Designing a nanobody against secondary thiamine-phosphate synthase enzyme

The surface this nanobody covers on secondary thiamine-phosphate synthase enzyme takes in a strand with acidic side chains, parts of two helices, and loops bearing two tryptophans. All structures and outcomes described here come from computation, not from measurement.

Target sequence: MRTTISVTTTRREELVDITAPVREVISRSDLSFQLCSLFVRGATAAIMIQENWDPNIGIDVVSCLQRLVPRGDWLHDRVDGNGDAHIKAGIIGPSETIPLLRGGMMLGTWQNIFLCEFDGPRRNREIVITLL

Starting nanobody: EVQLVESGGGLVKPGGSLRLSCAASGFTISFYPLAWFRQAPGKEREFVSAISDQGDTDYADSVKGRFTISRDNAKNSLYLQMNSLRAEDTAVYYCAANVYFRISVGSRPTLVWGQGTLVTVSS

Folding the sequences together gives this model.
Amino acid sequence: MRTTISVTTTRREELVDITAPVREVISRSDLSFQLCSLFVRGATAAIMIQENWDPNIGIDVVSCLQRLVPRGDWLHDRVDGNGDAHIKAGIIGPSETIPLLRGGMMLGTWQNIFLCEFDGPRRNREIVITLL
Amino acid sequence: EVQLVESGGGLVKPGGSLRLSCAASGFTISFYPLAWFRQAPGKEREFVSAISDQGDTDYADSVKGRFTISRDNAKNSLYLQMNSLRAEDTAVYYCAANVYFRISVGSRPTLVWGQGTLVTVSS
């Protein structure tokens, strides 16, 4: 099974918890699927499994990436001014795979799924959801 | 206004049981992880138990097998069943929720906390 969800981002850099819309897609599906693959379509966004409780963890991740990959230091900035966004997205990666059991994601209590935006705002970040 | 209100605290003898309740208003709990914390006099607030929006549970080692967290999304409420209570369980118990689903460097997200309910375990 394959489908696409659309996520709106509102800041240049932000983490958006997409666990609920992903879970909704899985709830409409066959209970026998064993894997959920998530893939964001774009070179300046990423997908990360991270703690869902302390929002400071998300702030720390973005702050760390800003220190490691400063804005304005990259050759690509001569084209689009977003060289840092491309590098951050590549470091985290565009995809995650989550095991499924009886129509439920095998996430730990403190694990949620985040879309990582590095070049927003975007009206339509597309995330491809593939159930196997 | 987003609120959490705890109830069900009280005085109980060692080995006894209590059931704590946490009523949520101003938001629907079904989409959010929820947790219980406690704070004994003179100590820092410590984790007790959590439940995900999918019903997955986690417990501090000190309460495993004695406490059970649950949620009732239809009643917009969180519960903590406390069995085999001990003197060291004496604390103010708080429910909490993380209702923020967007995080950015400029944001100042805070958890939503209840006012607390006192549990006293004493002979």
């Amino acid at each position: 099974m394959r489908t696409t969800i659309s996520v709106t981002t509102t800041r240049r850099e932000e983490l958006v918890d997409i666990t609920a819309p992903v879970r909704e897609v899985i709830s409409r599906s066959d209970l026998s699927f064993q894997l959920c693959s998530l893939f964001v379509r774009g070179a300046t966004a990423a997908i990360m499994i991270q703690e869902n409780w302390d929002p400071n963890i998300g702030i720390d991740v973005v702050s760390c990436l800003q220190r490691l990959v400063p804005r304005g230091d990259w050759l690509h900035d001569r084209v689009d001014g977003n060289g840092d966004a491309h590098i951050k997205a590549g470091i985290i990666g565009p995809s995650e795979t989550i095991p499924l059991l009886r129509g439920g994601m095998m996430l730990g209590t403190w694990q949620n799924i985040f879309l990582c935006e590095f070049d927003g705002p975007r009206r339509n970040r597309e995330i491809v959801i593939t159930l196997l | 206004e987003v609120q959490l209100v705890e109830s069900g605290g009280g005085l109980v003898k060692p080995g006894g049981s209590l059931r704590l309740s946490c009523a949520a208003s101003g938001f629907t709990i079904s989409f959010y992880p929820l947790a219980w914390f406690r704070q004994a006099p003179g100590k820092e607030r410590e984790f007790v138990s959590a439940i995900s929006d999918q019903g997955d549970t986690d417990y501090a080692d000190s309460v495993k097998g004695r406490f059970t967290i649950s949620r009732d999304n239809a009643k917009n409420s969180l519960y903590l069943q406390m069995n085999s209570l001990r003197a060291e369980d004496t604390a103010v118990y708080y429910c909490a929720a993380n209702v923020y689903f967007r995080i950015s460097v400029g944001s100042r997200p805070t958890l939503v906390w209840g006012q607390g309910t006192l549990v006293t375990v004493s002979s």

Residues are numbered sequentially along each chain, not by an antibody scheme. Of the binder's three variable loops, CDR3 makes the broadest contact at the start, pairing its backbone with the target's Leu15 and Asp17 and resting against a neighboring helix. Residues from CDR1, CDR3 and the framework surround the target's Trp53, while CDR2 reaches the target's Trp110 and Arg23. Each design makes several swaps in the best binder so far, called the parent, and is judged against it.

Design 1. What happens with glutamate in place of Pro33 in CDR1 and asparagine in place of Arg102 in CDR3? Prediction: the pair is expected to hurt. In the parent, Arg102 forms a salt bridge with the target's Glu14, hydrogen-bonds to the backbone of its Thr8 and lies against its Val16. Asparagine is shorter and has no charge to offer. Pro33 only grazes the target's Asn52 and Trp53, where glutamate would bring a charge close to an aromatic ring. The new binder cannot be placed reliably, so either cause is an inference.

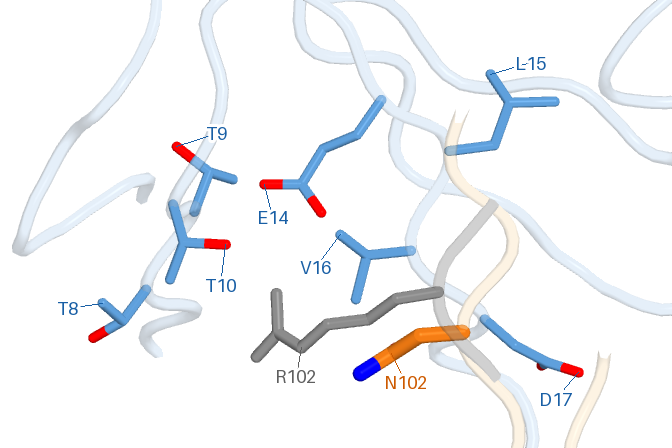
Asparagine in place of Arg102 near the target's Thr8, Glu14 and Val16, with the old side chain gray, the new one orange and target residues blue. Throughout, dashed lines are the polar contacts of just the one model drawn; the description keeps to bonds found in a majority of the models.

Design 2. How does CDR3 fare with serine in place of Arg102 and tyrosine in place of Leu111? Prediction: the calculation disfavors this design. Serine cannot reproduce the salt bridge to the target's Glu14, and tyrosine may be too bulky where leucine meets the target's Trp53. There is no dependable structure in which to check either idea.

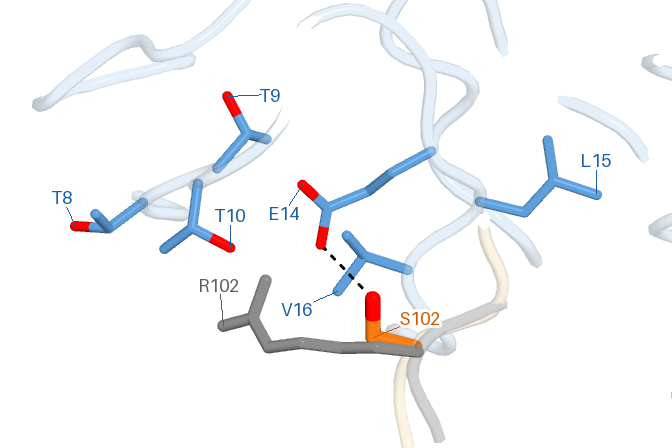
Serine in place of Arg102, beside the target's Thr8, Glu14 and Val16.

Design 3. What about leucine in place of Ala50 in CDR2 and glycine in place of Ser104 in CDR3? Prediction: these swaps are predicted to diminish binding. Ala50 already touches the target's Trp110, so leucine may lack room. Glycine removes the side chain that rests on the target's Glu14 and could loosen the loop. How this variant sits on the target is uncertain.

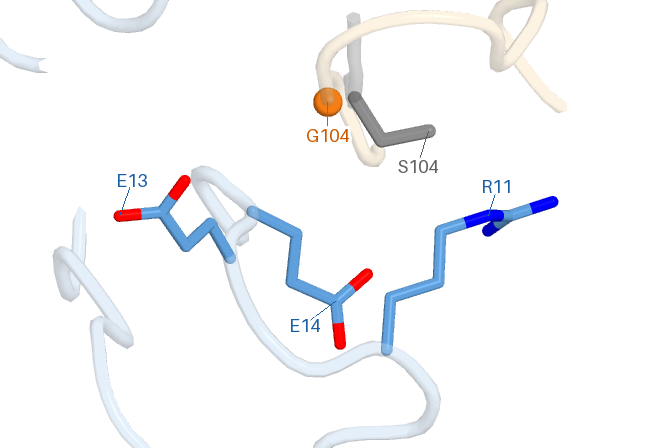
Glycine in place of Ser104, with the target's Arg11, Glu13 and Glu14.

Design 4. Suppose CDR2 takes isoleucine in place of Asp58, while CDR3 takes phenylalanine in place of Ile103 and tyrosine in place of Val105. What follows? Prediction: the combination is predicted to impair binding. In the parent, Ile103 fits against the target helix at Pro55, Gly58 and Ile59, and Val105 meets the same helix at Val62. Aromatic rings may be too large for these spots. Asp58 only brushes the target's Thr109 and Trp110, but with no trustworthy model of the new complex, its swap cannot be ruled out as a cause.

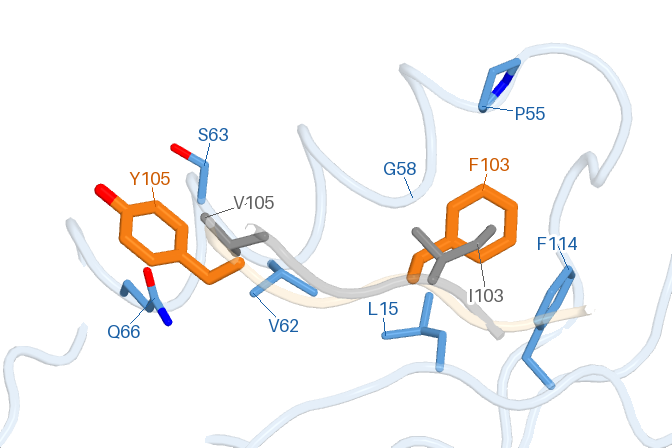
Phenylalanine in place of Ile103 and tyrosine in place of Val105, near the target's Pro55, Gly58 and Val62.

Design 5. What is the effect of serine in place of Asp56 in CDR2, with glycine in place of Ser104 and lysine in place of Arg108 in CDR3? Prediction: this set is expected to hurt. Asp56 hardly meets the target and Arg108 has no lasting contact, whereas Ser104 leans on the target's Glu14. Glycine at 104 is shared with design 3, which makes it a suspect, though the binding geometry is again unresolved.

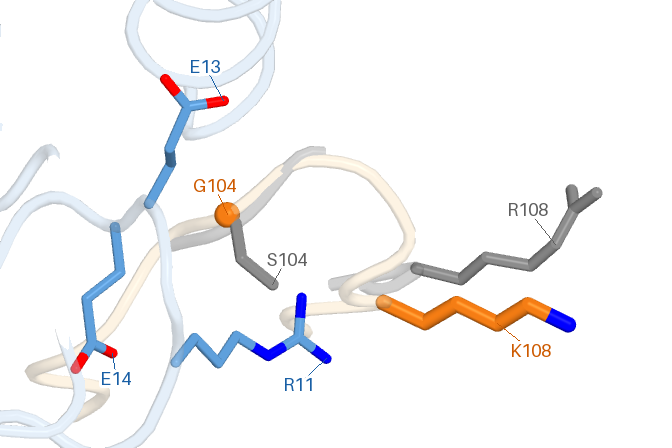
Glycine in place of Ser104 and lysine in place of Arg108, with the target's Arg11, Glu13 and Glu14.

Design 6. Do serine in place of Arg102 and methionine in place of Val105, both in CDR3, help or hurt? Prediction: they are disfavored by the calculation. The positive partner for the target's Glu14 is gone, and a long, flexible chain replaces the compact one on the target's Val62. Either could matter, and no clear placement emerges. The starting nanobody is still the parent.

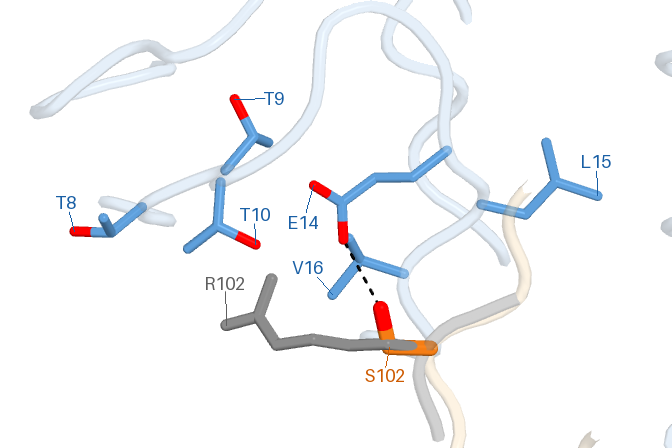
Serine in place of Arg102, shown with the target's Thr8, Glu14 and Val16.

Design 7. What comes of isoleucine in place of Pro33, asparagine in place of Ser52, serine in place of Asp56 and histidine in place of Arg102, spread over all three loops? Prediction: together they are predicted to improve binding, and this design becomes the parent. Three glancing contacts turn into closer ones. Ile33 lies against both target tryptophans, Trp53 and Trp110. In CDR2, the binder's Asn52 hydrogen-bonds to the backbone of the target's Gly108, and Ser56 bonds to the target's Thr109. His102 keeps a hydrogen bond to the target's Glu14 but gives up the salt bridge. Arginine is therefore not indispensable, although the other gains may be covering a cost.

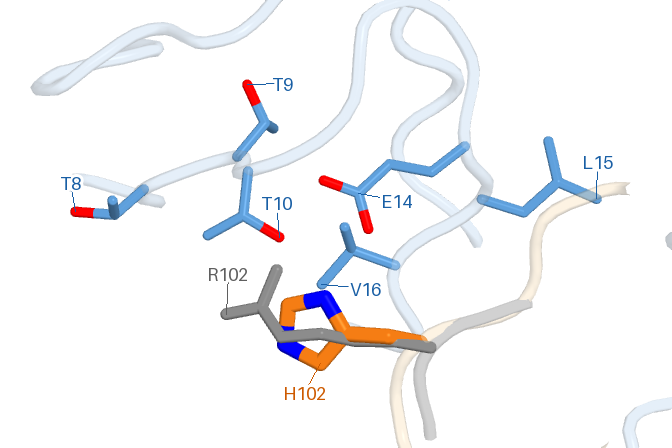
Histidine in place of Arg102, near the target's Thr8, Glu14 and Val16.

Design 8. How does the new parent respond to methionine in place of Phe31 in CDR1, plus valine in place of Ala96 and alanine in place of Ser107 in CDR3? Prediction: the swaps are predicted to diminish binding. Met31 makes fuller contact with the target's Ala20, Val96 still meets the target's Trp53, and position 107 remains marginal. The binder's Ser104 loses a hydrogen bond to the target's Arg11, which may contribute, but otherwise the contacts explain little.

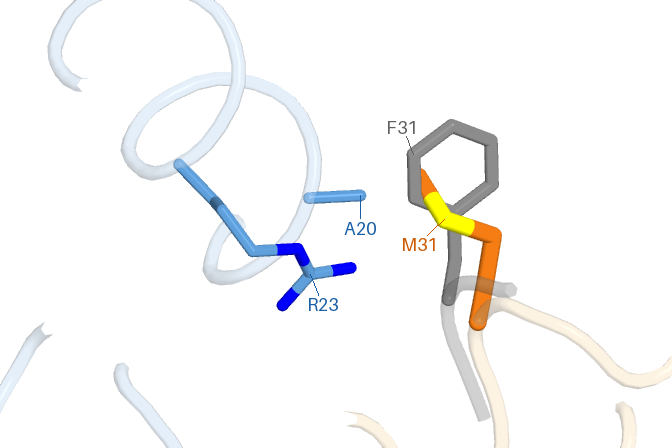
Methionine in place of Phe31, beside the target's Ala20 and Arg23.

Design 9. What would you expect from lysine in place of Asp53 in CDR2, with tyrosine in place of Ala96 and isoleucine in place of Leu111 in CDR3? Prediction: the calculation strongly disfavors them. Asp53 forms a salt bridge with the target's Arg23, so lysine would turn attraction into repulsion. Ala96 and Leu111 both flank the target's Trp53, where a tyrosine could cause crowding. These readings rest on the parent, since the variant finds no convincing position.

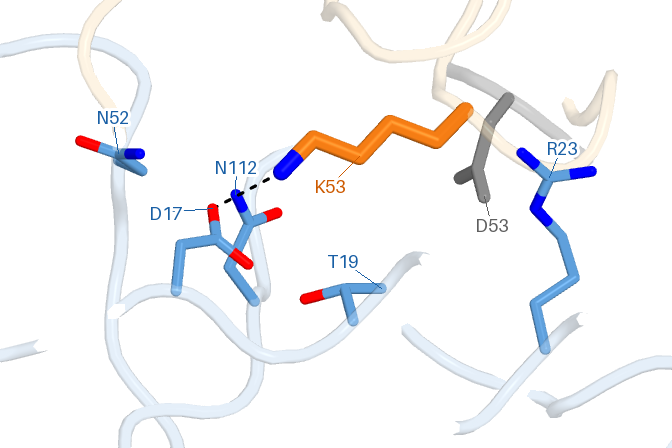
Lysine in place of Asp53, with the target's Asp17, Thr19 and Arg23.

Design 10. And tyrosine in place of Phe31 in CDR1, with phenylalanine in place of Asn98 and leucine in place of Arg108 in CDR3? Prediction: this is expected to hurt badly. Asn98 hydrogen-bonds to the backbone of the target's Asn52, which a phenylalanine side chain cannot do. The other two positions scarcely reach the target in the parent, so the swap at 98 is the likeliest cause, though the new complex is too uncertain to confirm it.

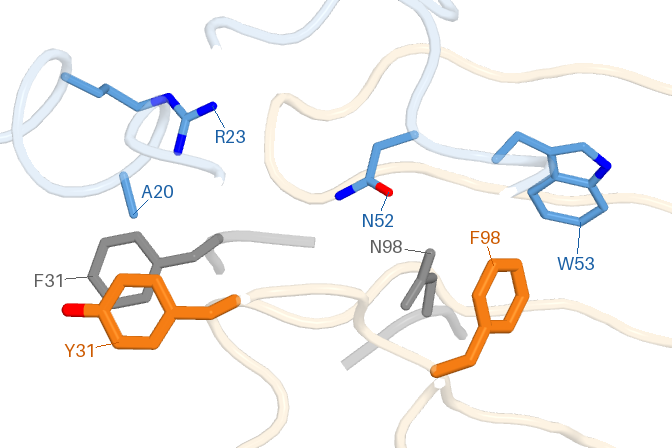
Phenylalanine in place of Asn98 and tyrosine in place of Phe31, with the target's Ala20, Arg23, Asn52 and Trp53.

Design 11. What if tyrosine in place of Phe31 comes with two other CDR3 swaps, valine in place of Phe101 and arginine in place of His102? Prediction: the three are predicted to boost binding greatly, and all are carried forward. Tyr31 settles against the target's Ala20 and Arg23. Arg102 recovers its salt bridge to the target's Glu14 and its bond to the Thr8 backbone. Val101 loses the ring's contact with the target's Asp17 but preserves the backbone pairing. The restored charge pair and the tyrosine plausibly share the credit.

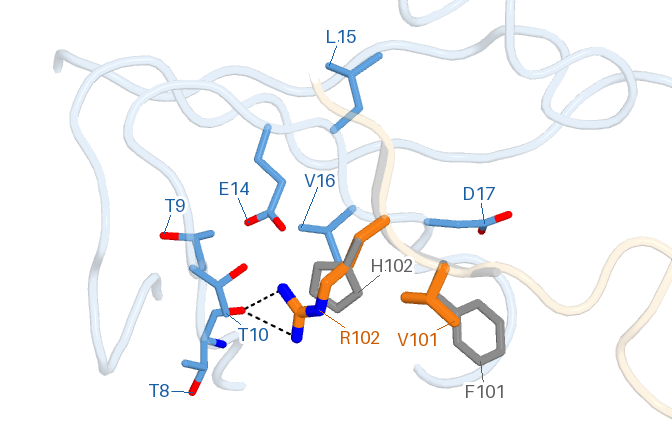
Arginine in place of His102 and valine in place of Phe101, near the target's Thr8, Glu14 and Asp17.

Design 12. Which way does the result go with isoleucine in place of Tyr31, glutamate in place of Ser56 and proline in place of Ile103, one in each loop? Prediction: these are predicted to impair binding severely. Ile31 loses the target's Arg23 and only skims its Ala20, while Glu56 no longer hydrogen-bonds to the target's Thr109. Pro103 retains the backbone bond to the target's Leu15 but lets go of its Gly58, Ile59 and Phe114. Every loop gives something up, and the losses may add together.

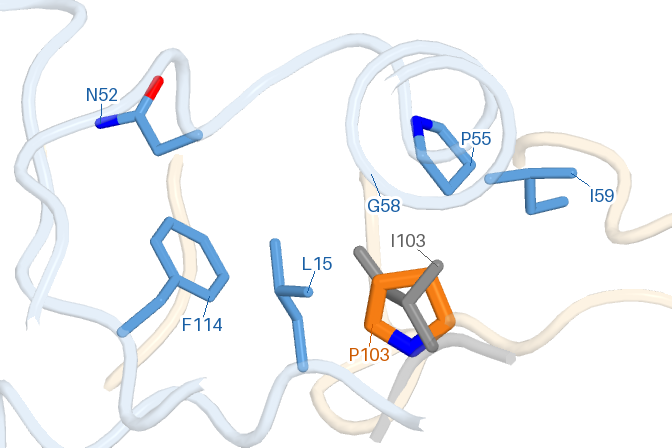
Proline in place of Ile103, among the target's Leu15, Pro55, Gly58, Ile59 and Phe114.

Design 13. Consider leucine in place of Asp53 in CDR2 and, in CDR3, leucine in place of Tyr100, proline in place of Val101 and valine in place of Leu111. How do they fare? Prediction: they are disfavored by the calculation. Leu53 touches the target's Thr19 and Arg23 but cannot balance the arginine's charge, and the binder's own Arg71 now lies near that like charge. Leu100 lacks tyrosine's side-chain bonds to the backbone of the target's Asn52 and Trp53. Positions 101 and 111 keep their contacts, which points toward the lost polar interactions.

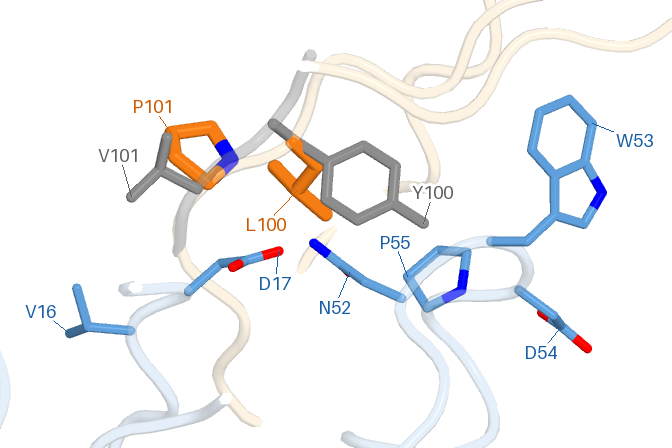
Leucine in place of Tyr100 and proline in place of Val101, with the target's Asp17, Asn52, Trp53 and Pro55.

Design 14. What results from leucine in place of Ile33 in CDR1, with methionine in place of Ala96 and glutamate in place of Ser104 in CDR3? Prediction: the set is predicted to diminish binding sharply. The contacts do not readily explain so large a drop, since Glu104 gains a salt bridge to the target's Arg11 and Leu33 still meets both tryptophans. One clue is that the binder's Ala35 loses touch with the target's Trp53, perhaps because the larger Met96 disturbs the fit around that ring.

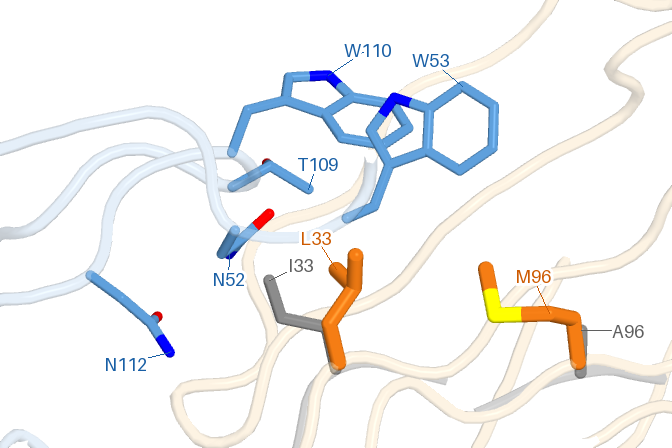
Leucine in place of Ile33 and methionine in place of Ala96, near the target's Asn52, Trp53 and Trp110.

Design 15. How about methionine in place of both Tyr31 and Ala35 in CDR1, leucine in place of Asp58 in CDR2 and glycine in place of Tyr100 in CDR3? Prediction: they are expected to hurt a great deal. Leu58 forfeits aspartate's hydrogen bond to the target's Trp110, Gly100 makes no lasting contact, and Met31 loses the target's Ala20. The binder's Phe47 also shifts from the target's Trp110 to Trp53, a ring that binder residues Ile33 and Phe37 no longer reach. This suggests that the fit around both tryptophans has slipped, possibly to accommodate Met35.

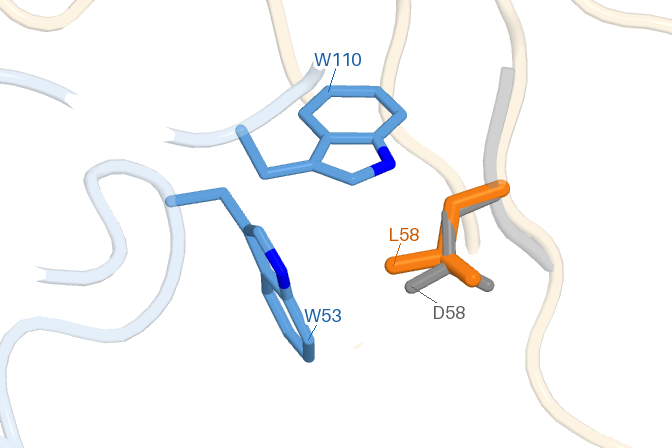
Leucine in place of Asp58 beside the target's Trp53 and Trp110, with the old binder overlaid on the new pose.

Design 16. What do proline in place of Ile33 and methionine in place of Leu34 in CDR1 do alongside alanine in place of Ser104 and proline in place of Val105 in CDR3? Prediction: binding is expected to stay about the same, and the parent is kept. Pro33 holds on to the target's Trp53 but not Trp110, and Met34 makes only a faint contact. Ala104 rests on the target's Arg11 and Glu14, and Pro105 on the target's Glu13 and Val62. Small gains may offset the loss, or these positions may simply be tolerant.

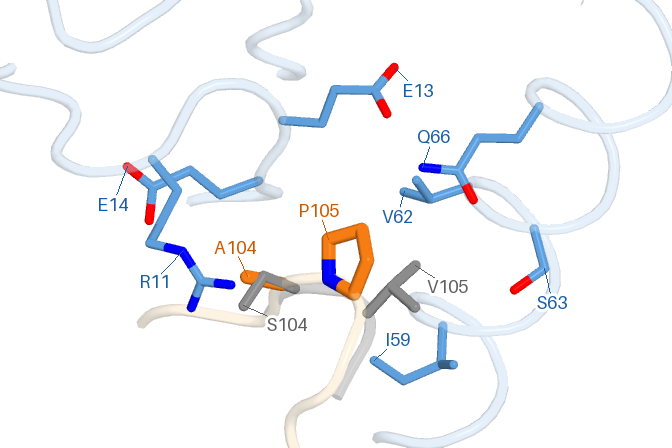
Proline in place of Val105 and alanine in place of Ser104, with the target's Arg11, Glu13, Glu14 and Val62.

Design 17. What happens with asparagine in place of Gln54 in CDR2 and lysine in place of Val101 in CDR3? Prediction: the pair is favored by the calculation, and both swaps are kept. Lys101 maintains the backbone pairing with the target's Asp17 and adds a salt bridge to it. Asn54 trades contact with the target's Arg23 for a hydrogen bond to the backbone of its Leu107. The binder's Asn52 also gains bonds to the target's Asn52 and Gln111 backbone. Better charge matching and a richer CDR2 network could both contribute.

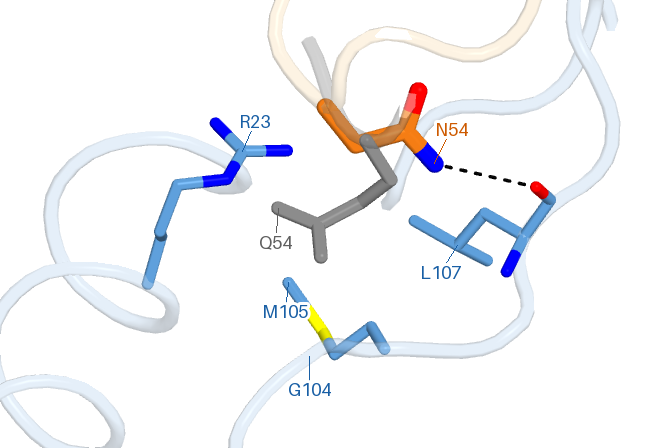
Asparagine in place of Gln54, near the target's Arg23, Met105 and Leu107.

Design 17 is the best overall and is predicted to bind far better than the starting nanobody, with a confidently modelled interface. It carries Ile33, Asn52 and Ser56 from design 7, Tyr31 from design 11, and its own Asn54 and Lys101, with the original arginine back at 102.

Final nanobody: EVQLVESGGGLVKPGGSLRLSCAASGFTISYYILAWFRQAPGKEREFVSAINDNGSTDYADSVKGRFTISRDNAKNSLYLQMNSLRAEDTAVYYCAANVYKRISVGSRPTLVWGQGTLVTVSS

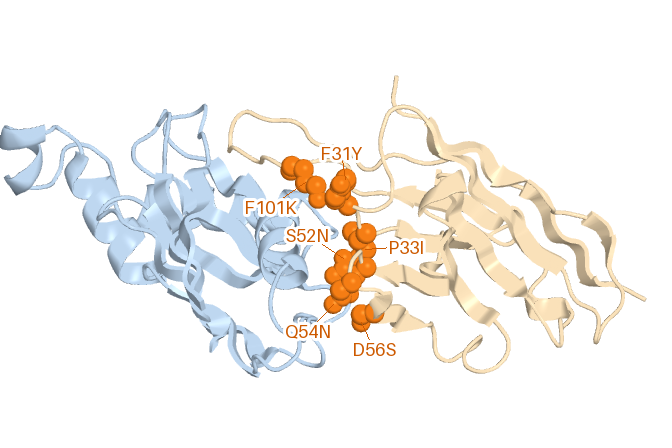
The whole final complex, with the target pale blue, the binder pale orange and the side chains that differ from the start as orange spheres.

What does this target want from a binder? No swap is tested alone, so the lessons are inferences. Along the target's acidic strand, the predictions favor a CDR3 that pairs backbone to backbone and supplies positive side chains, with Lys101 facing the target's Asp17 and Arg102 facing its Glu14. Against the adjacent helix they favor aliphatic residues, isoleucine at binder position 103 and something compact at 105.

Around the target's tryptophans, the favored binder keeps small alanines at 35, 50 and 96 among the larger Ile33, Phe37, Phe47 and Leu111. Its short polar residues Asn52, Asn54, Ser56, Asp58 and Asn98 hydrogen-bond to the loops that carry those rings. Its Asp53 balances the target's Arg23, and its Tyr31 covers the target's Ala20.

The predictions argue against enlarging those three binder alanines, removing the negative charge at 53, putting phenylalanine or proline at 103 or glycine at 104, and stripping the hydrogen-bonding side chains from 58, 98 or 100.